# Shaping a minibinder for a MIP18 family-like protein

The target is a MIP18 family-like domain-containing protein, or possibly one domain of it. Its binding site combines an exposed loop, a methionine-rich patch and a rim of polar and charged helical residues.

Target sequence: MVSETAVYEVLKGCYDPEIPINVVDLGLVYGVAVDGDAVIIDLTLTSVGCPLAGEVVAQVREAAKSLEGVSEATVNLVWSPPWMPNMASEEGKQMLSMMGVPI

The starting minibinder, 75 residues long: PSELDAAARRLGFSPREIRHLRRSFKHVSPRFYRRFLELAAGFSDDDLRRLIRAFARGDRRGGYDLFFRLALAYQ

Predicted structure:
Amino acid sequence: MVSETAVYEVLKGCYDPEIPINVVDLGLVYGVAVDGDAVIIDLTLTSVGCPLAGEVVAQVREAAKSLEGVSEATVNLVWSPPWMPNMASEEGKQMLSMMGVPI
Amino acid sequence: PSELDAAARRLGFSPREIRHLRRSFKHVSPRFYRRFLELAAGFSDDDLRRLIRAFARGDRRGGYDLFFRLALAYQ
């Protein structure tokens, strides 16, 4: 079936509108699980109460659904642990550092 | 008008393209946008034109991918 690696790759096309770095490199994807043709994604955001949370969730859900073999995608917004910049990938940390965000 | 709008006018972008350019940055945090402008100020006209064209088309992913590659190269 679909692999977790394929899900992470397609999610690199999804970005945070306030800190426009993709959700994978920013470290916002806490987990991906594949159950047959269903994908479950645990996603966080850079701050609680982001007014654009729904847009980010929709981007992530639709990207996962675009993969061959995926009939359903569920995005769970999770807040624990709270996101911190050090959760970003090495590429994400480089981007954050260039933009003046302390790591 | 922002520094980015002024640059787009200087580089020959239309009023419609400039309106789409503004939309691409509508929700970006002010700190990120200010830093983006500081870094972009050092780009050549050719690179800046490529960057503005991407955002004016609504290709925000392509625009940010190009931006970060340029910012790294200009260090």

All structures and binding outcomes here are computational estimates, and none has been measured.

At the start, a binder loop lies against the target loop, with a backbone hydrogen bond between binder Ser29 and target Glu18. From binder helix 3, Phe32 rests on target Ile19, Pro20 and Met99, while Arg35 hydrogen-bonds to the backbone of target Met98. Binder helix 5 sets Tyr64 against target Pro20, and Phe67 and Phe68 against the methionine patch.

Every mutation is in the binder. Each variant is made from, and compared with, the best design so far, called the working design.

## The target loop and its binder neighbours

What does p.Ser29Asp + p.Arg60Lys do to the starting design?

Result: The pair is predicted to be tolerated, with no clear gain, and is not kept. Binder Asp29 makes the same bond to target Glu18 as serine, since that bond uses only backbone atoms. In helix 5, Arg60 has no lasting partner, whereas Lys60 lies against target Tyr15 and hydrogen-bonds to it. Binder Leu39 and Leu72 also reach target Met98.

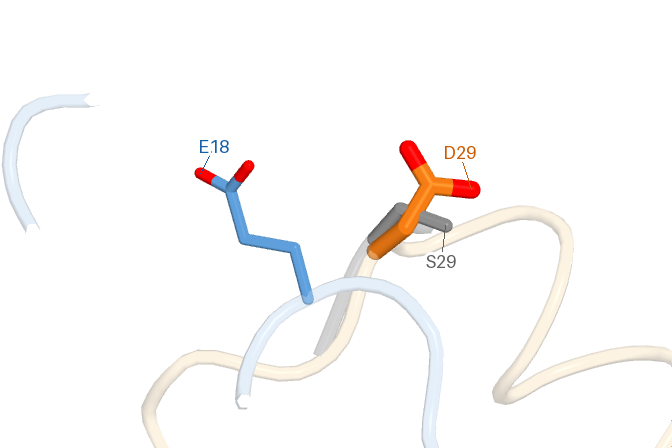
The mutation p.Ser29Asp beside target Glu18, with the old side chain in gray, the new one in orange and the target in blue. Here and below, any dashes link polar atoms that lie close in one sampled model; the text counts only contacts that most of the models share.

How does p.Arg60Lys fare alone?

Result: The modelled interface is about as good as before, and the working design stays. Lysine preserves the positive charge and only grazes target Tyr15, while binder Ser29 adds a hydrogen bond to the backbone of target Glu18.

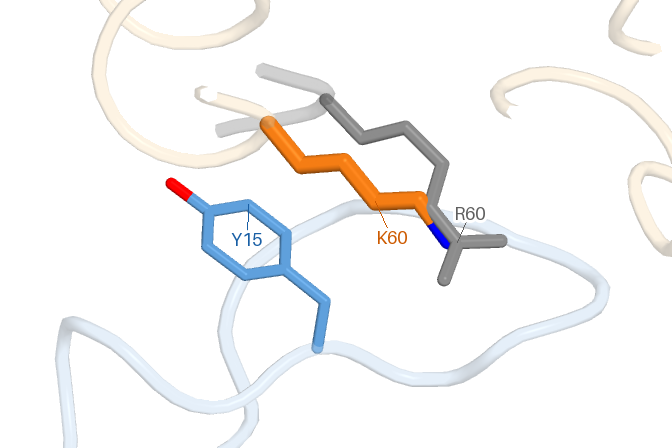
Binder mutation p.Arg60Lys next to target Tyr15.

What follows from p.Phe32Tyr + p.Arg60Ile, in helices 3 and 5?

Result: The modelled interaction gets weaker, so both are dropped. Binder Tyr32 retains the phenylalanine's partners and adds target Val101, and Ile60 settles on target Tyr15. Binder Arg61 trades contact with target Gly13 for a salt bridge to Glu9. A hydroxyl in a greasy spot or the lost charge at position 60 could be costly, but the two cannot be separated here.

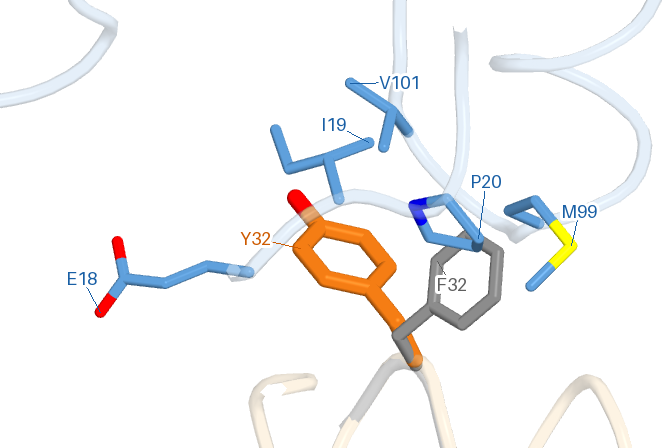
The mutation p.Phe32Tyr among target Glu18, Ile19, Pro20, Met99 and Val101.

## Around target Tyr15 and the binder scaffold

What is the effect of p.Lys26Pro + p.Ala54Leu + p.Asp65Asn, in the loop, helix 4 and helix 5?

Result: The modelled interface improves, and this becomes the working design. Positions 26 and 54 have no stable target contact before or after, and Asn65 merely brushes target Tyr15. Nearby, binder Arg60 gains a hydrogen bond to target Gln59, and binder Arg61 forms a salt bridge with target Glu9 and leans on Lys12. Proline may stiffen the loop or leucine adjust the fold, though no single mutation can be credited.

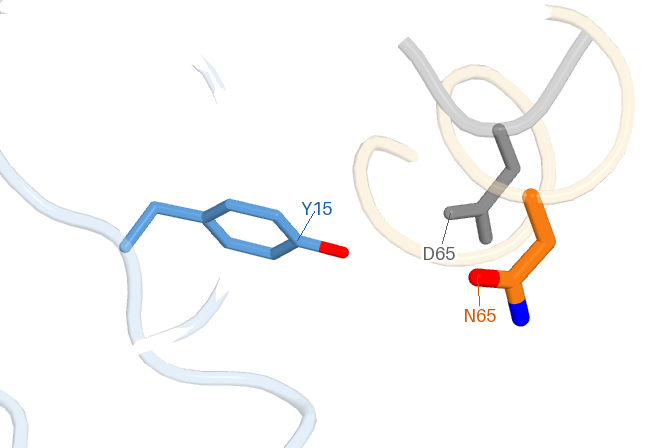
The mutation p.Asp65Asn near target Tyr15.

How does this design respond to p.Ser14Thr + p.Arg60Lys?

Result: The pair is expected to reduce affinity and is set aside. Binder Arg60 now rests on target Tyr15 and hydrogen-bonds to Gln59 and the Gly13 backbone, and lysine sustains none of this. Losing arginine's branched hydrogen-bonding group is a plausible cause, although Thr14, in a binder loop without target contact, could act indirectly.

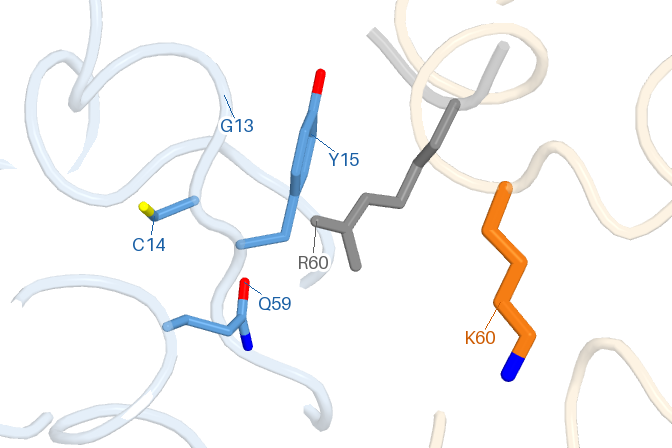
The mutation p.Arg60Lys with target Gly13, Cys14, Tyr15 and Gln59.

What about p.Leu48Arg + p.Asn65Asp, which alters helix 4 and restores the original aspartate?

Result: The combination is predicted to be advantageous, and the working design now carries Pro26, Arg48 and Leu54, with Asp65 back in place. Neither residue at position 48 engages the target, and both at position 65 just skim target Tyr15. The contacts do not explain the gain.

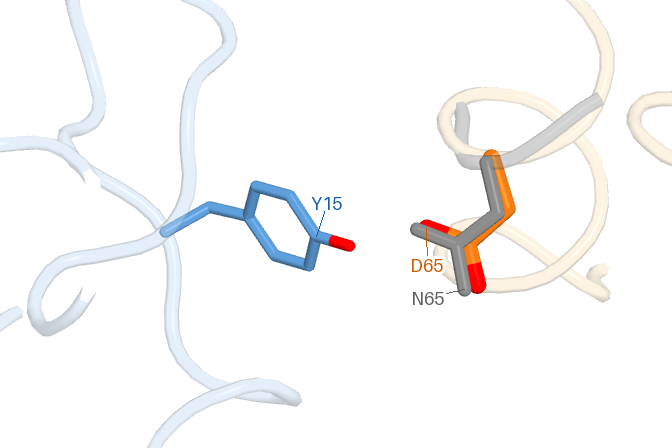
The mutation p.Asn65Asp alongside target Tyr15.

## The backbone pairing with target Pro17 and Glu18

What happens when p.Ser29Asp is made alone in this background?

Result: It is predicted to be severely damaging, so serine stays. The backbone bond to target Glu18 survives and binder Ala71 meets target Met98, but binder Arg31 loses its hydrogen bond to the backbone of target Gly100. Repulsion between aspartate and Glu18 is conceivable. If so, it depends on context, because the starting design tolerates Asp29 together with Lys60.

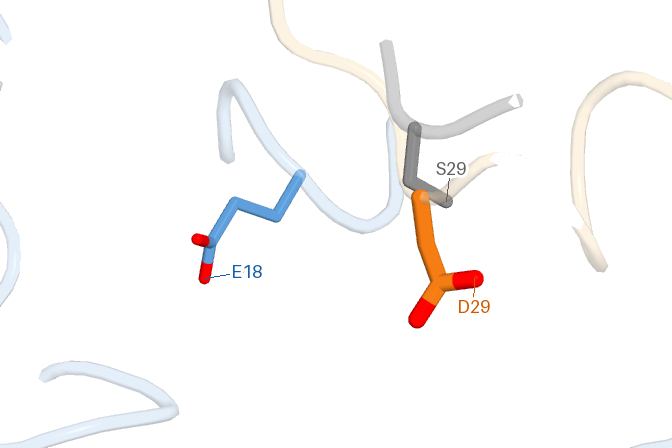
The mutation p.Ser29Asp opposite target Glu18.

Where does p.Val28Ala + p.Phe36Met + p.Gln75Arg lead?

Result: The modelled interface deteriorates, and the variant is discarded. Binder Val28 covers target Pro20 and shares a backbone hydrogen bond with Pro17, whereas alanine only grazes Glu18. Met36 in helix 3 gains packing against target Pro20 and Met99, as does terminal Arg75 against Met98. However, binder Arg31 and Phe67 let go of target Gly100 and Met99, respectively. Valine's bulk may help seat the loop, but this variant does not isolate it.

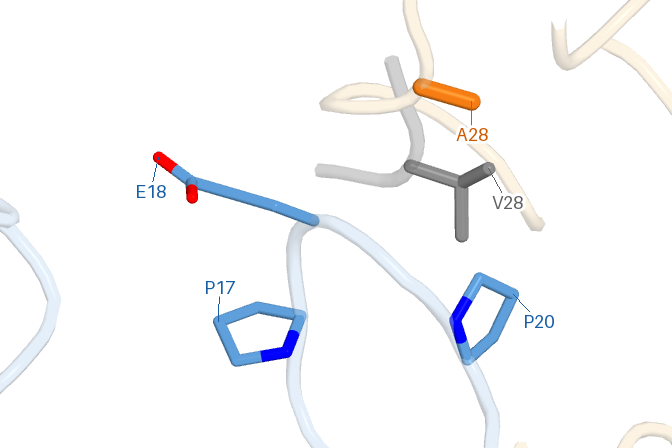
The mutation p.Val28Ala facing target Pro17, Glu18 and Pro20.

## The polar rim

What comes of replacing arginines in helices 3 and 5 through p.Arg31Leu + p.Arg61Tyr?

Result: The modelled interaction gets much weaker, and both arginines are retained. Leucine cannot supply the side-chain hydrogen bond to target Gly100. Tyrosine lies on target Tyr15 and Gln59, giving up the Glu9 salt bridge and the Lys12 contact. The binder loop also loses its backbone bonds to target Pro17 and Glu18, so the cost may be spread across the site.

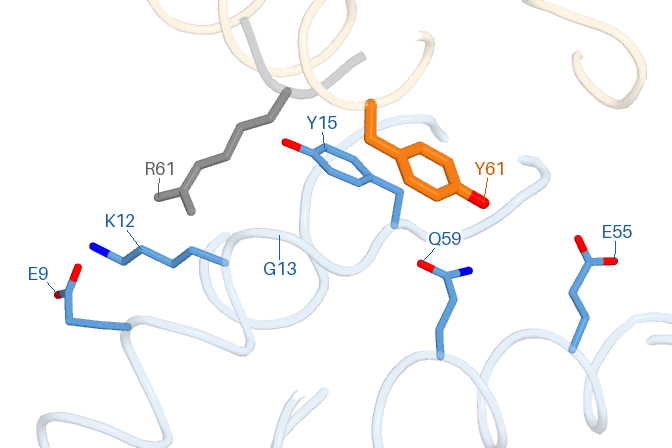
The mutation p.Arg61Tyr amid target Glu9, Lys12, Gly13, Tyr15, Glu55 and Gln59.

And if p.Arg61Asp reverses the charge at that position?

Result: This is expected to reduce affinity sharply and is not adopted. The short aspartate rests on target Tyr15 instead of reaching Glu9 and Lys12, and binder Phe32 slips off target Pro20. A long, positive side chain appears to suit the acidic Glu9, which also fits the tyrosine variant.

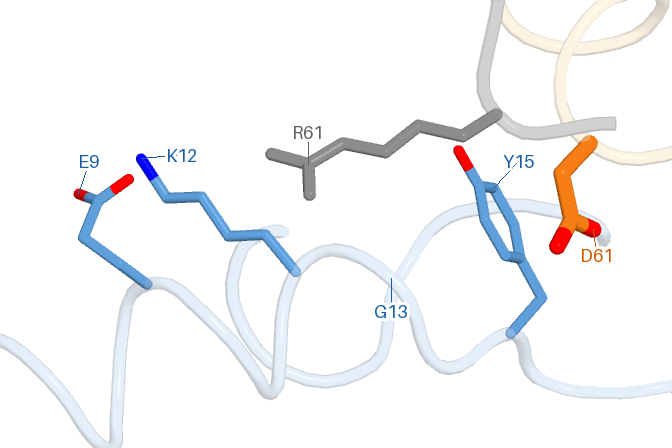
The mutation p.Arg61Asp with target Glu9, Lys12, Gly13 and Tyr15.

How does the present working design take p.Arg60Lys?

Result: The swap is predicted to be tolerated, but brings no advantage and is not carried forward. In this model Arg60 only brushes target Tyr15 and Gln59, so lysine, which lies against Tyr15, probably has little to replace.

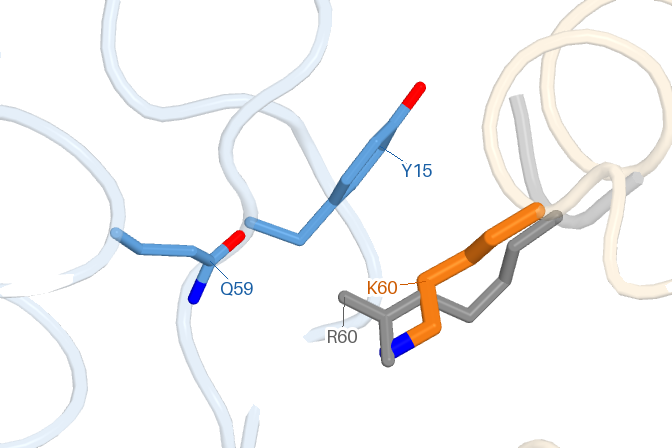
The mutation p.Arg60Lys near target Tyr15 and Gln59.

## Side chains flanking the target loop

What does exchanging a ring for a branched chain, p.Phe32Ile, do in helix 3?

Result: Predicted affinity is essentially unchanged, and Phe32 stays. Phenylalanine sits firmly on target Ile19, Pro20, Met99 and Val101, while isoleucine makes only glancing contacts. The loop's backbone bonds and the salt bridge to target Glu9 also disappear. New packing may compensate, as binder Phe25, Phe67 and Phe68 meet target Pro20, Met95 and Asp25, respectively.

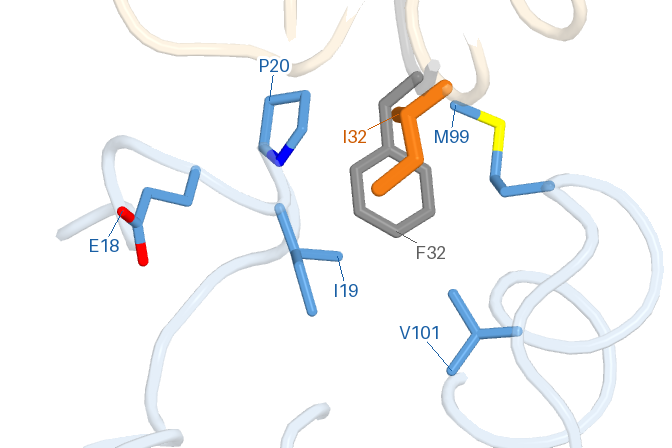
The mutation p.Phe32Ile surrounded by target Glu18, Ile19, Pro20, Met99 and Val101.

What is the outcome of p.His27Met in the binder loop?

Result: It is predicted to destabilize the complex, so histidine remains. His27 touches both target Pro17 and Leu52, but methionine holds only Leu52, and a new contact between binder Phe25 and target Pro20 does not make up the difference. A compact, flat ring may fit here better than a flexible chain.

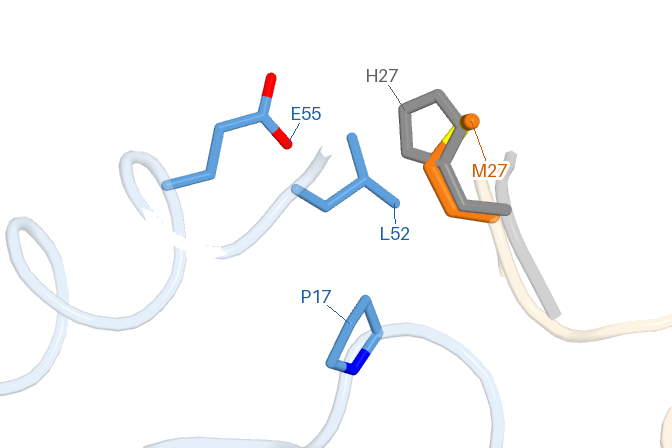
The mutation p.His27Met beside target Pro17, Leu52 and Glu55.

## The margins of the interface

How does helix 5 respond to p.Arg60Val?

Result: The modelled interface deteriorates markedly, and valine is rejected. Arginine's light contacts with target Tyr15 and Gln59 vanish, while binder Arg61 picks up Tyr15. So small a change hardly explains so large an effect. Valine is uncharged and branches close to the backbone, which helices disfavor. Either trait may matter, and the earlier isoleucine shares both.

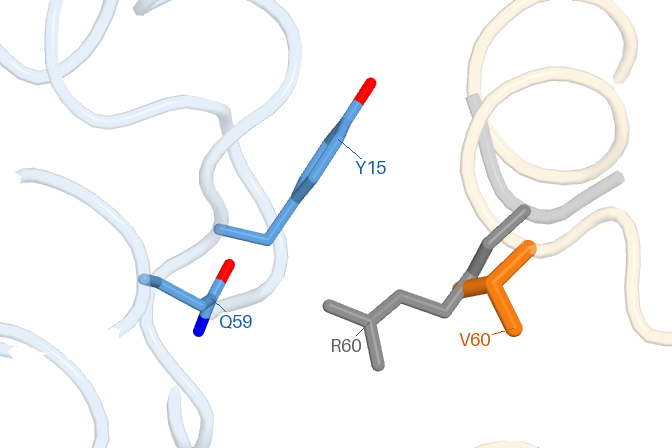
The mutation p.Arg60Val with target Tyr15 and Gln59.

What does p.Phe25Met do in the binder loop?

Result: It is expected to enhance affinity and joins the working design. Neither side chain holds a consistent target contact, so direct interactions offer no explanation. Methionine might let the neighbouring loop settle more favorably.

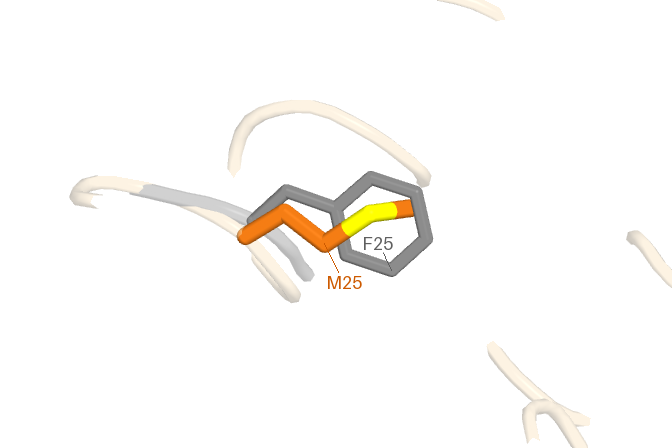
The mutation p.Phe25Met, with no target residue near enough to be drawn.

## The aromatic face of helix 5

What happens with p.His27Met + p.Tyr64Arg?

Result: The pair is predicted to destabilize the complex greatly and is not kept. Met27 preserves contact with target Pro17 and Leu52 this time. Binder Tyr64 spans target Tyr15 and Pro20, whereas arginine reaches only Tyr15, and binder Arg60 loses its hold on target Tyr15 and Gln59. Aromatic rings stack well on proline, so removing one probably hurts, but Met27 is unfavorable alone in an earlier design and may share the blame.

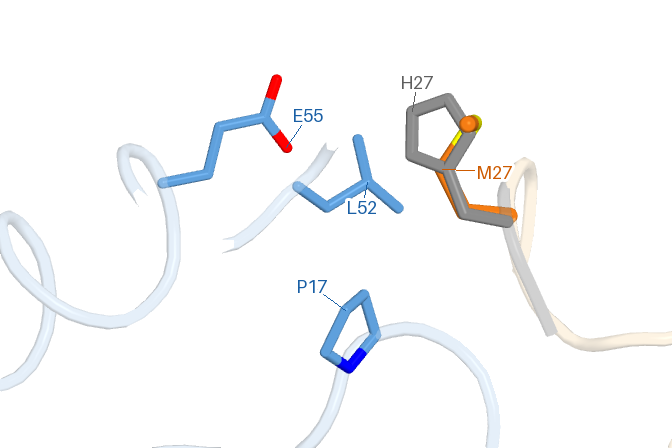
The mutation p.His27Met shown with target Pro17, Leu52 and Glu55.

How does p.Phe36Met + p.Leu39Arg + p.Phe68Ile, across helices 3 and 5, turn out?

Result: The trio is predicted to be highly damaging, and the working design stands. Beforehand, binder Phe68 nestles against target Ile21, Met95 and Met99, binder Leu39 covers target Met98, and binder Phe36 grazes target Met99. The variant cannot be placed reliably on the target, so its contacts are unknown. Removing two rings and adding a charge may disrupt this nonpolar surface or the binder's own core.

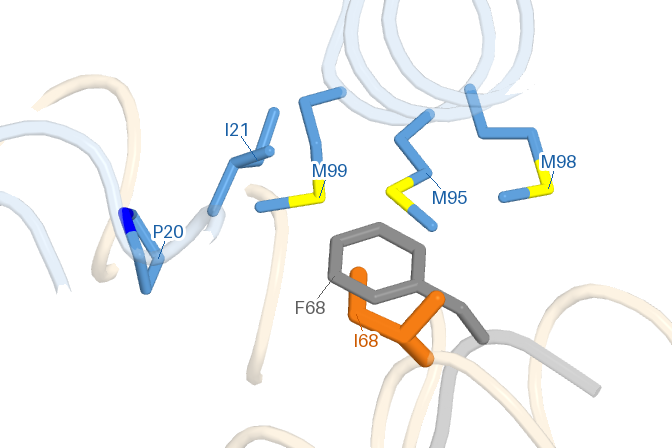
The mutation p.Phe68Ile with target Pro20, Ile21, Met95, Met98 and Met99.

## What this target wants from a binder

The best design overall carries p.Phe25Met + p.Lys26Pro + p.Leu48Arg + p.Ala54Leu. Its modelled interface is far better than the starting one and is predicted with confidence.

Final sequence: PSELDAAARRLGFSPREIRHLRRSMPHVSPRFYRRFLELAAGFSDDDRRRLIRLFARGDRRGGYDLFFRLALAYQ

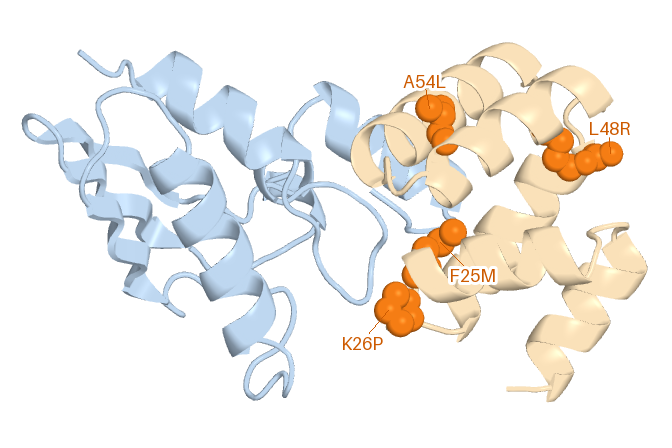
The whole final complex, with the target in pale blue, the binder in pale orange and side chains that differ from the start as orange spheres.

The predictions favor a broad nonpolar face over target Ile19, Pro20, Ile21 and the methionine patch. Binder Phe32, Leu39, Phe67 and Phe68 supply it, with Leu72 against target Gln94 and an aromatic Tyr64 bridging target Tyr15 and Pro20. Position 32 also accepts isoleucine. In the binder loop, they favor His27 against target Pro17 and Leu52, followed by Val28 and Ser29 pairing their backbones with target Pro17 and Glu18.

Around this centre, the preferred models use binder arginines. Arg31 and Arg35 bond to the target backbone at Gly100 and Met98, Arg61 pairs with target Glu9, and Arg60 reaches target Tyr15 and Gln59. Lysine is usually tolerated at position 60.

The predictions disfavor aspartate at binder position 61, valine at 60, methionine at 27 and, depending on background, aspartate at 29. Shrinking Val28 or replacing Arg31, Leu39, Tyr64 or Phe68 also looks risky, although that evidence comes only from combined mutations. None of the retained mutations makes a steady target contact, so the predictions favor preserving the contact residues while refining the loop and helix that support them.